Editing a nanobody against an IS200-like transposase domain

The site on this transposase IS200-like domain-containing protein posed a mixed chemical problem. Helices and strands brought hydrophobic side chains together with acidic and basic ones, so a binder had to cover nonpolar surface while accommodating charges of both signs. All structures and binding outcomes described here were computed rather than measured.

Target sequence: MSLFKNKYRIESIRLPEYDYSTPGYYFITICTKNRENLFGEIIHGKLIKTPSAKIVGRCWFDLPNHFRQCALDEFIIVPNHIHGIIVIPDNQTITAVETGLKPVSTLADNANKRYSLSEMVRAFKTFSARRINELHNSTGQQFWQTGYYERIIRNESELFHIRGYIKNNPINWGRDRNNI

Starting nanobody sequence: QVQLQESGGGLVQAGGSLTLSCAVSGLTDDTYPLGWFRQAPGKEREFVAAINLYGSRTYYTDSVKGRFTISRDNAKNTVFLQMNSLKPEDTAVYYCAASDRASLIRIGSVSFYDYWGQGTQVTVSS

In silico complex, binder last:
């Protein structure tokens, strides 16, 4: 098994030819600086969370409060990284259809701007790092590795397999490429 | 492991109120959407309300918005549904549901929830 995936994560952030505000499902991996095991220990397939891990979870689930176009699919925290699926819905109809709720009224202004994936991830990294540093009285210390891994999920079969990967990731931690 | 037990159902006159409770055991503190669903005779089980632990965000189907309030007591691992201004069309078996996965786009979807209570009957007479 090679380190190609870790290098790929960094390089995929620098591929400007794709518009990451496009509606779709995006698989995300974000690692701690130096891959330190700051989120806890896996015991019987479950993460026993540190206070930092709890902050990370709260910040992840707060993303839709900051970005109307951010919907959240599966998410997991493991000792030195997180995996999640961020969904950017088209015309805000995906969430309404799945929940049975009425569609949110469309914005009537001339800028139907959608926030990019990178803006959402940057906000998550900034808010979570700030709160963790406040907890540890370490303001200004870098918490997350620079950059992140992203993968565009292309179809329902791929989504099904990635959801399964996320759900089972704590069980597979002993074999995880980021477990150093 | 995850177990859910509803209580508080019964017969009430239109315009009245009921509070449903659901005792939850076996969940960790990770990610715990908790929801209420209902099934009227001859109909599919439908979403009523849900709450997530993080951010205390609540979700309601349109027909109950402003009348029903979901809340959670994490110290007692209990979720509540306060039902006010009840109507005959609210008559149904009400189910508490839980998921040990994080997802907000599926919070109103029956298939997202793996753990269900036995249900409690609510009957609203006119």
């Amino acid at each position: 098994m090679s380190l190609f995936k870790n290098k790929y994560r960094i390089e995929s952030i620098r591929l400007p030819e794709y518009d990451y505000s496009t509606p779709g499902y995006y698989f995300i991996t974000i690692c701690t600086k130096n891959r330190e095991n700051l989120f806890g220990e896996i015991i019987h397939g479950k993460l026993i969370k540190t206070p930092s891990a709890k902050i990370v979870g709260r910040c992840w689930f707060d993303l839709p409060n900051h970005f109307r176009q951010c919907a959240l699919d599966e998410f997991i925290i493991v000792p030195n990284h997180i995996h999640g699926i961020i969904v950017i819905p088209d015309n805000q109809t995906i969430t309404a259809v799945e929940t049975g709720l009425k569609p949110v009224s469309t914005l009537a202004d001339n800028a139907n701007k959608r926030y990019s994936l990178s803006e959402m991830v940057r906000a998550f990294k900034t808010f979570s790092a700030r709160r963790i540093n406040e907890l540890h009285n370490s303001t200004g210390q870098q918490f997350w590795q620079t950059g992140y891994y992203e993968r565009i999920i292309r179809n329902e079969s791929e989504l099904f397999h990635i959801r399964g990967y996320i759900k089972n990731n704590p069980i597979n931690w002993g074999r995880d490429r980021n477990n150093i | 492991q995850v177990q859910l037990q509803e209580s508080g159902g019964g017969l009430v006159q239109a315009g009245g109120s009921l509070t449903l409770s659901c005792a939850v055991s076996g969940l960790t503190d990770d990610t715990y959407p908790l929801g209420w669903f209902r099934q009227a005779p001859g109909k599919e089980r439908e979403f009523v309300a849900a709450i997530n632990l993080y951010g205390s965000r609540t979700y309601y189907t349109d027909s109950v918005k402003g009348r029903f309030t979901i809340s959670r007591d994490n110290a007692k691992n209990t979720v509540f549904l306060q039902m006010n201004s009840l109507k005959p069309e609210d008559t149904a078996v009400y189910y508490c549901a839980a998921s040990d996965r994080a997802s907000l786009i599926r919070i109103g979807s029956v298939s997202f929830y793996d753990y269900w209570g036995q249900g409690t009957q609510v009957t609203v007479s006119s």

Numbering runs sequentially along each chain and follows no antibody convention. A script chose the edits, applying each set to the best design so far.

1. Per the model, binding moved upward from the starting design after the edit of aspartate 100 to glutamate in CDR3. The aspartate had only grazed target Lys46, whereas the glutamate lay against it and formed a salt bridge, probably thanks to its extra methylene. Salt bridges also appeared from binder Asp30 to target Lys54 and from binder Asp114 to target Lys167. Glu100 was carried forward.

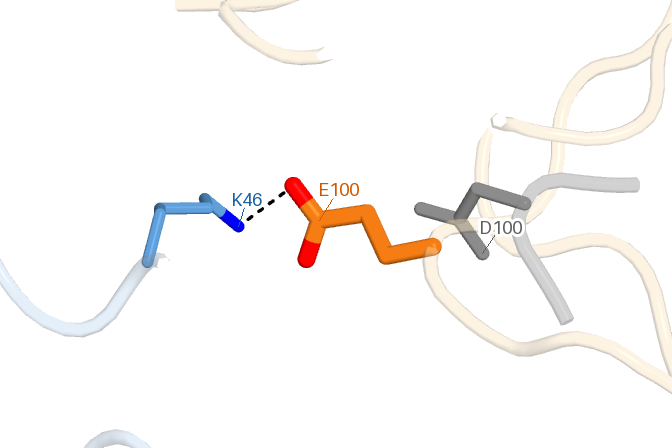
Aspartate 100 to glutamate, with the old side chain in gray, the new one in orange and target Lys46 in blue. In every panel, a dashed line is a polar contact in that particular model; the text goes by what most predictions agree on, which may be fewer bonds.

2. With leucine 104 to phenylalanine in CDR3, predicted affinity fell sharply. The leucine had rested on target Phe61 and Leu72, with a main-chain hydrogen bond to the latter. The variant could not be placed reliably, but a larger, rigid ring may have been too much for that space. Leu104 stayed.

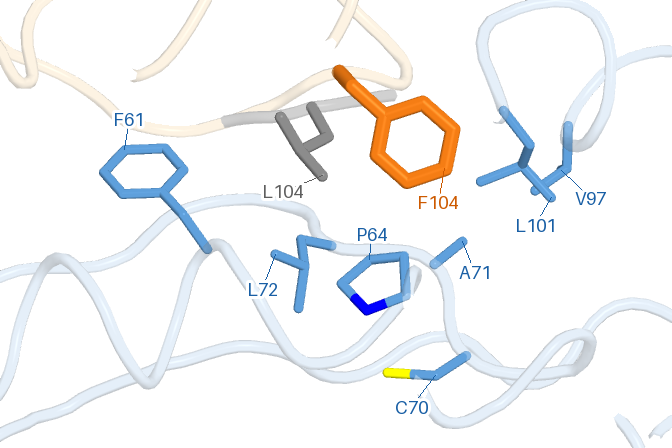
Leucine 104 to phenylalanine, with target residues including Phe61, Ala71 and Leu72.

3. Introducing arginine 106 to lysine in CDR3 was predicted to lower binding greatly. The arginine had formed a salt bridge with target Glu74 while lying against the like-charged target Arg163. No dependable pose emerged for lysine. Since the charge was conserved, arginine's reach or its flat guanidinium group probably mattered. The edit was dropped.

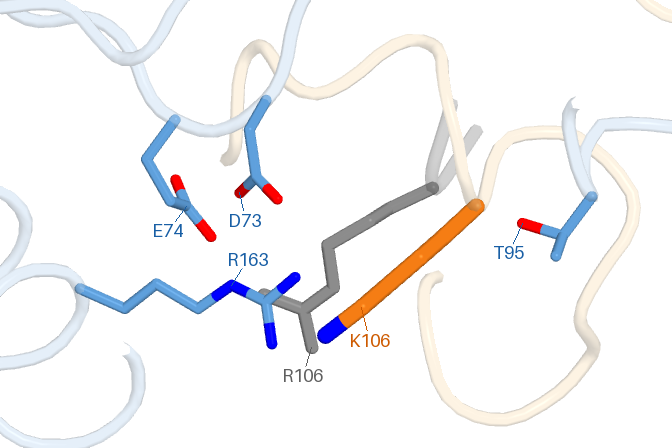
Arginine 106 to lysine, with target Asp73, Glu74, Thr95 and Arg163.

4. Next to the best design so far, the aspartate 30 to tyrosine variant was predicted to bind far worse. This CDR1 aspartate had paired with target Lys54, a salt bridge that neutral tyrosine could not make. The new pose was uncertain, so lost charge and added bulk both remained possible causes. Asp30 was retained.

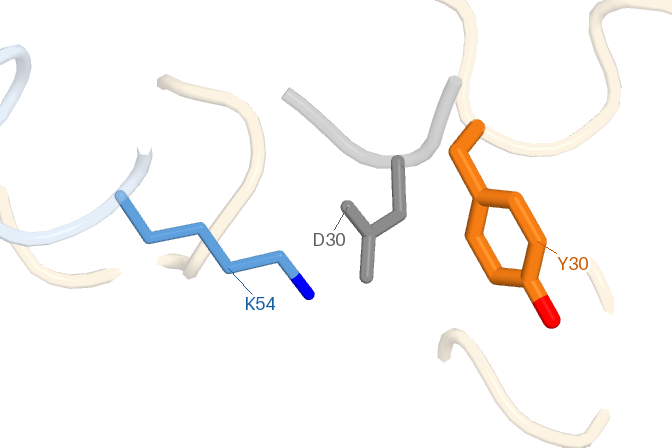
Aspartate 30 to tyrosine, with target Lys54 and the variant laid onto the earlier design's pose.

5. After the CDR3 edits glutamate 100 to tyrosine and isoleucine 105 to phenylalanine, modelled binding moved steeply downward. The glutamate had paired with target Lys46, and the isoleucine had sat against target Leu72 and Asp73. One edit removed a charge and both added rings, but the design had no trustworthy pose and their effects could not be separated. Neither was kept.

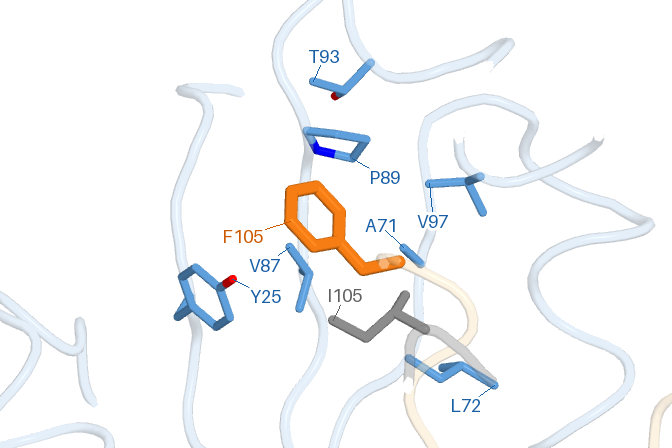
Isoleucine 105 to phenylalanine, with target residues including Ala71, Leu72 and Val87.

6. With tyrosine 54 to serine in CDR2 and isoleucine 105 to valine in CDR3, predicted affinity fell a long way. The tyrosine had covered target Gly57, Arg58 and Phe61 along a helix, while the isoleucine had met the target strand at Leu72 and Asp73. Shrinking both plausibly left too little contact, although no convincing pose showed this and neither edit was isolated. Both were discarded.

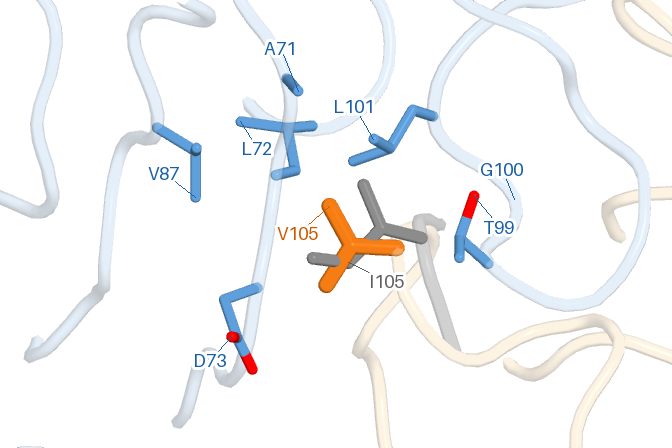
Isoleucine 105 to valine, with target residues including Ala71, Leu72 and Asp73.

7. Introducing tyrosine 54 to glutamine and tyrosine 59 to phenylalanine, both in CDR2, left predicted binding about intact. Gln54 only brushed the helix that the tyrosine had covered, while position 59 traded a glancing contact with target Thr99 for a closer one with target Leu101. The pose shifted, giving binder Arg106 a salt bridge to target Asp73 but separating binder Asp30 from target Lys54. Gains and losses may have cancelled, and the edits were not adopted.

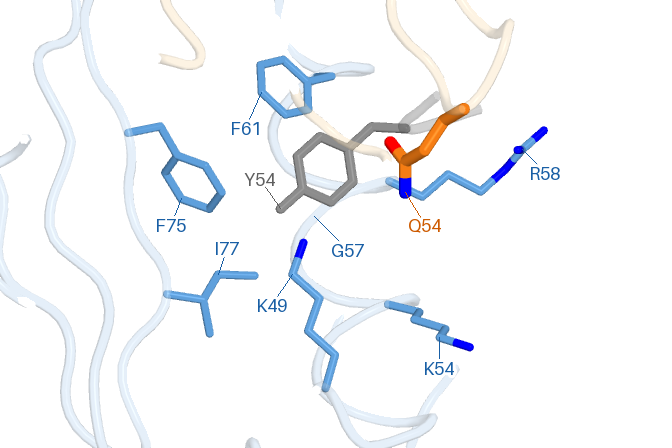
Tyrosine 54 to glutamine, with target residues including Lys54, Gly57, Arg58 and Phe61.

8. Compared with the best design so far, the alanine 102 to glutamine variant was predicted to bind better. This CDR3 position kept its contact and main-chain hydrogen bond with target Phe75 but left target Phe61. In the shifted pose, binder Asn52 and Leu53 engaged Phe61, and the backbone of binder Ser56 hydrogen-bonded to target Asn65. Binder Glu100 and Arg101 lost their salt bridges to target Lys46 and Glu74. The benefit may have come from this reseating, since glutamine itself found no new partner. Gln102 was carried forward.

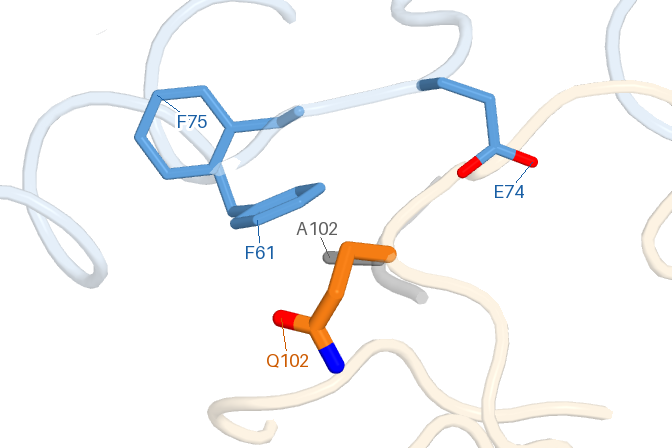
Alanine 102 to glutamine, with target Phe61, Glu74 and Phe75.

9. Per the model, the CDR3 edits isoleucine 105 to valine and arginine 106 to leucine moved binding downward. Valine preserved the main-chain bond to target Leu72 but lost touch with target Ala71. Leucine leaned on target Arg163, without the main-chain bonds that the arginine had by then made to target Val97 and Glu98. The binder also shifted and gave up its recent CDR2 contacts. Either edit could have been responsible, and neither was kept.

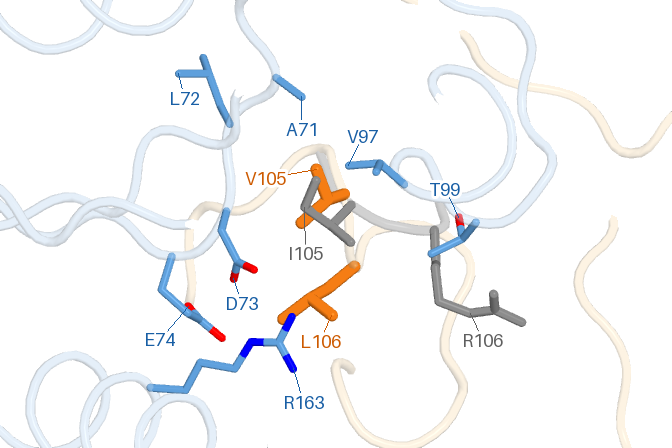
Isoleucine 105 to valine and arginine 106 to leucine, with target residues including Leu72, Asp73, Glu74 and Arg163.

10. With serine 56 to glycine in CDR2 and isoleucine 105 to valine in CDR3, predicted affinity rose. Position 56 lost its hydrogen bond to target Asn65 and had no lasting partner, while valine kept the isoleucine's contacts with target Ala71, Leu72 and Asp73. The pose moved, bringing binder Thr31 and Tyr54 against target Lys49. Glycine's flexibility may have allowed this, but neither edit could take the credit alone. Valine's acceptability here suggested that its companion edits had done the harm in designs 6 and 9. Gly56 and Val105 were carried forward.

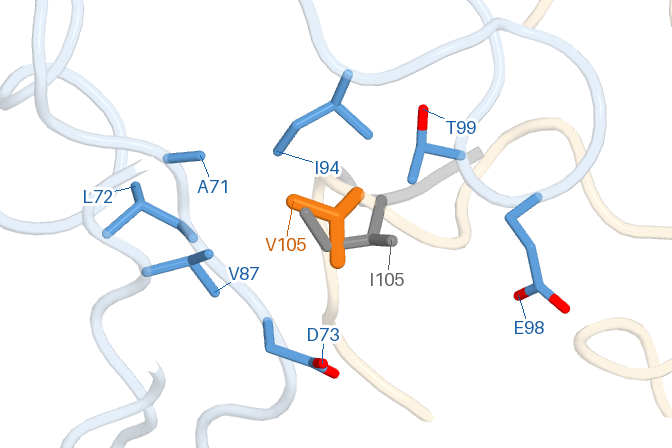
Isoleucine 105 to valine, with target residues including Ala71, Leu72, Asp73 and Glu98.

11. Introducing valine 105 to phenylalanine lowered predicted binding severely. The valine had nestled against target Ala71, Leu72 and Asp73. In a shifted pose, the ring lay against target Asp73, Glu74 and Arg163, and the main-chain bond to Leu72 was gone. It was apparently too bulky to sit where the smaller branched residues had. Val105 stayed.

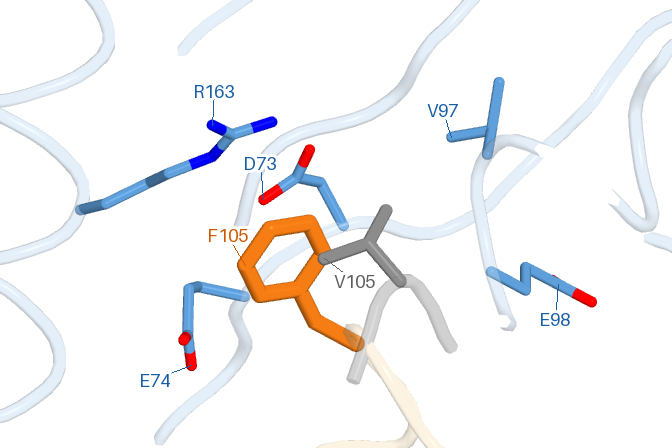
Valine 105 to phenylalanine, with the old binder laid onto the new pose and target residues including Asp73, Glu74 and Arg163.

12. Next to the best design so far, the variant with aspartate 29 to glutamate in CDR1 and tyrosine 59 to alanine in CDR2 was predicted to bind far worse. The aspartate's salt bridge to target Lys49 gave way to faint contact with target Leu47 and Lys49, and binder Thr31 also left that lysine as the pose shifted. Position 59 had no persistent target contact before or after, though its ring may have supported the binder's own loops. The causes remained entangled, and both edits were dropped.

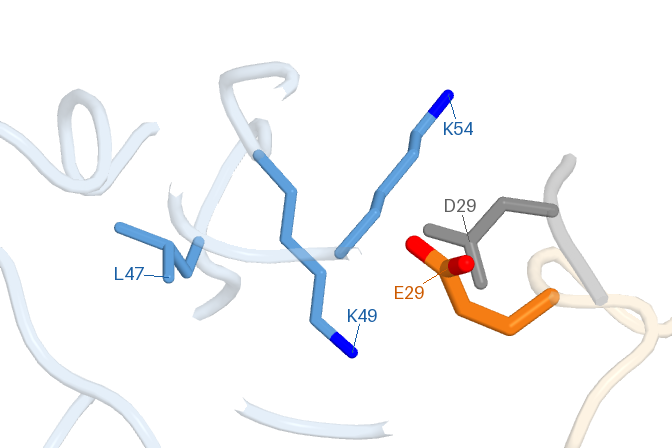
Aspartate 29 to glutamate, with target Leu47, Lys49 and Lys54.

13. After tyrosine 32 to serine in CDR1, modelled binding moved neither up nor down to any clear degree. The tyrosine had merely skimmed target Lys46 and Lys49, and serine made no stable contact, so little direct interaction seemed to be at stake. The edit was not adopted.

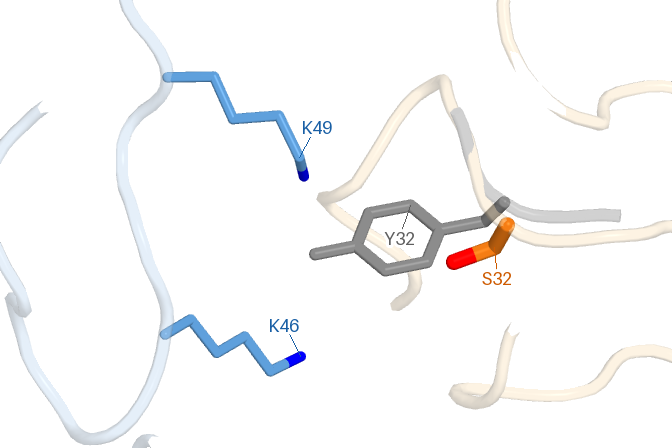
Tyrosine 32 to serine, with target Lys46 and Lys49.

14. With serine 103 to tyrosine in CDR3, predicted affinity fell heavily. The serine had hydrogen-bonded to target Asp73 and fitted against both it and target Glu74. Tyrosine kept only the Glu74 contact, and binder Tyr54 came away from target Phe75 and Ile77. A hydroxyl at the end of a large ring apparently could not replace one close to the backbone. Ser103 was retained.

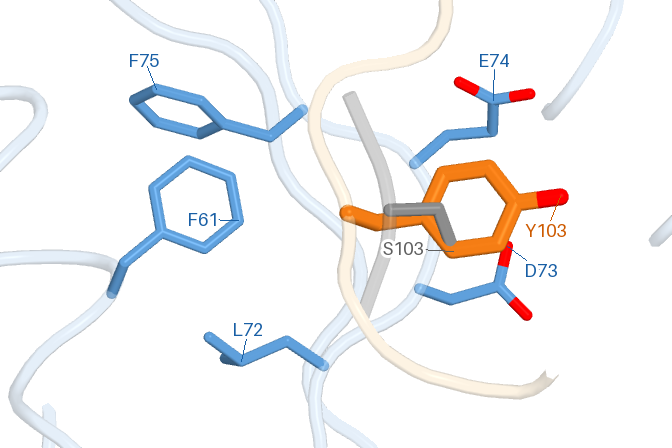
Serine 103 to tyrosine, with target residues including Phe61, Asp73 and Glu74.

15. Introducing tyrosine 32 to glutamine was predicted to lower binding. Like the tyrosine, glutamine only grazed target Lys49, but binder Thr31 lost its hydrogen bond to that lysine and binder Tyr54 left target Phe75. Because serine had been tolerated, loss of the ring was an unlikely cause, and the position's own contacts did not explain the difference. Tyr32 stayed.

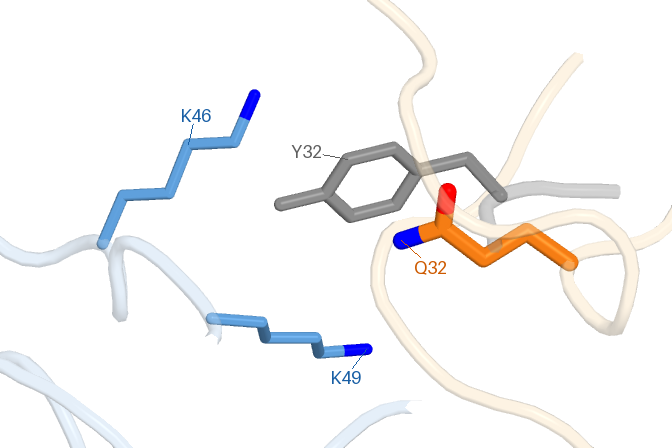
Tyrosine 32 to glutamine, with target Lys46 and Lys49.

16. Against the best design so far, the serine 103 to tryptophan variant was predicted to bind much worse. The indole met target Phe61 in a shifted pose, giving up the serine's hydrogen bond to target Asp73, and binder Leu53 lost its own contact with Phe61. Together with the tyrosine result, this suggested a position suited to a small polar residue. The edit was discarded.

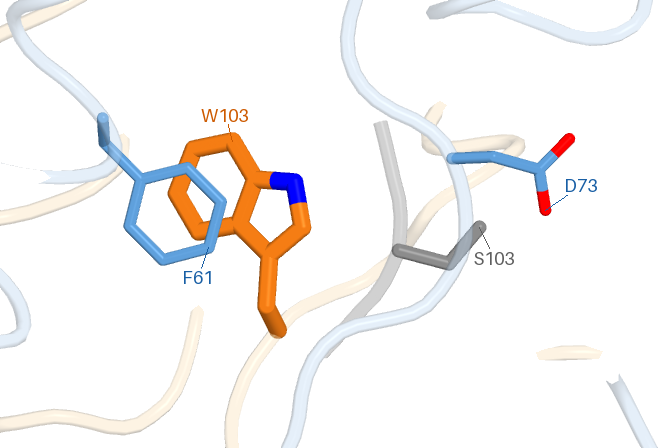
Serine 103 to tryptophan, with target Phe61 and Asp73 and the old binder laid onto the new pose.

17. Per the model, glutamine 102 to proline moved binding far downward. Proline touched target Phe61 and Phe75 but lacked the main-chain hydrogen bond to Phe75 that both alanine and glutamine had made. Its missing amide hydrogen and constrained backbone were the likely reasons. The pose also shifted, taking binder Thr31 off target Lys49. Gln102 was retained.

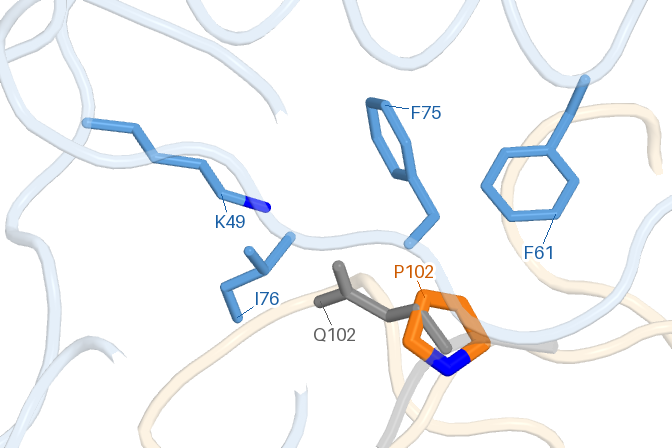
Glutamine 102 to proline, with target Lys49, Phe61, Phe75 and Ile76.

The best design overall was design 10, predicted to bind far better than the start, with a confidently modelled interface. It combined serine 56 to glycine, aspartate 100 to glutamate, alanine 102 to glutamine and isoleucine 105 to valine.

Final nanobody sequence: QVQLQESGGGLVQAGGSLTLSCAVSGLTDDTYPLGWFRQAPGKEREFVAAINLYGGRTYYTDSVKGRFTISRDNAKNTVFLQMNSLKPEDTAVYYCAASERQSLVRIGSVSFYDYWGQGTQVTVSS

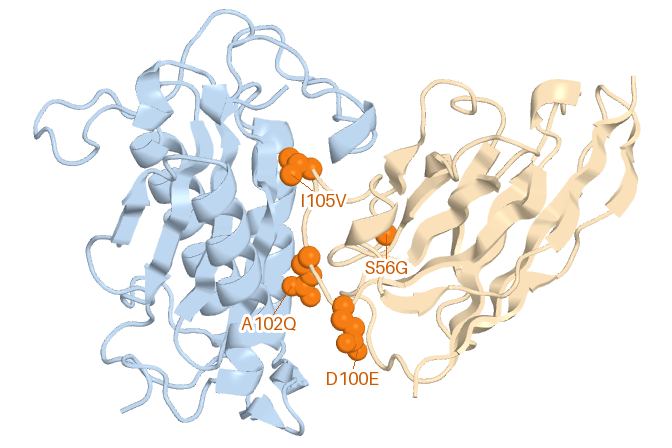
The whole final complex, with the target in pale blue, the binder in pale orange and the side chains that differ from the start as orange spheres.

The predictions favored a CDR3 laid along the target strand, with main-chain hydrogen bonds from binder position 102 to target Phe75 and from binder positions 104 and 105 to target Leu72. Within that loop they preferred glutamine at 102, a small hydrogen-bonding serine at 103, leucine at 104, a compact branched residue at 105 and arginine at 106, facing target Glu74.

Around this core, the favored design set binder Asp29, Asp30 and Glu100 against target Lys49, Lys54 and Lys46, respectively, while binder Leu53 and Tyr54 covered the surface around target Phe61. Binder Gly56 was favored in company with Val105, and binder position 32 accepted serine but not glutamine. The predictions argued against aromatic side chains at binder positions 103 to 105, proline at 102, lysine at 106 and tyrosine in place of the acid at 30.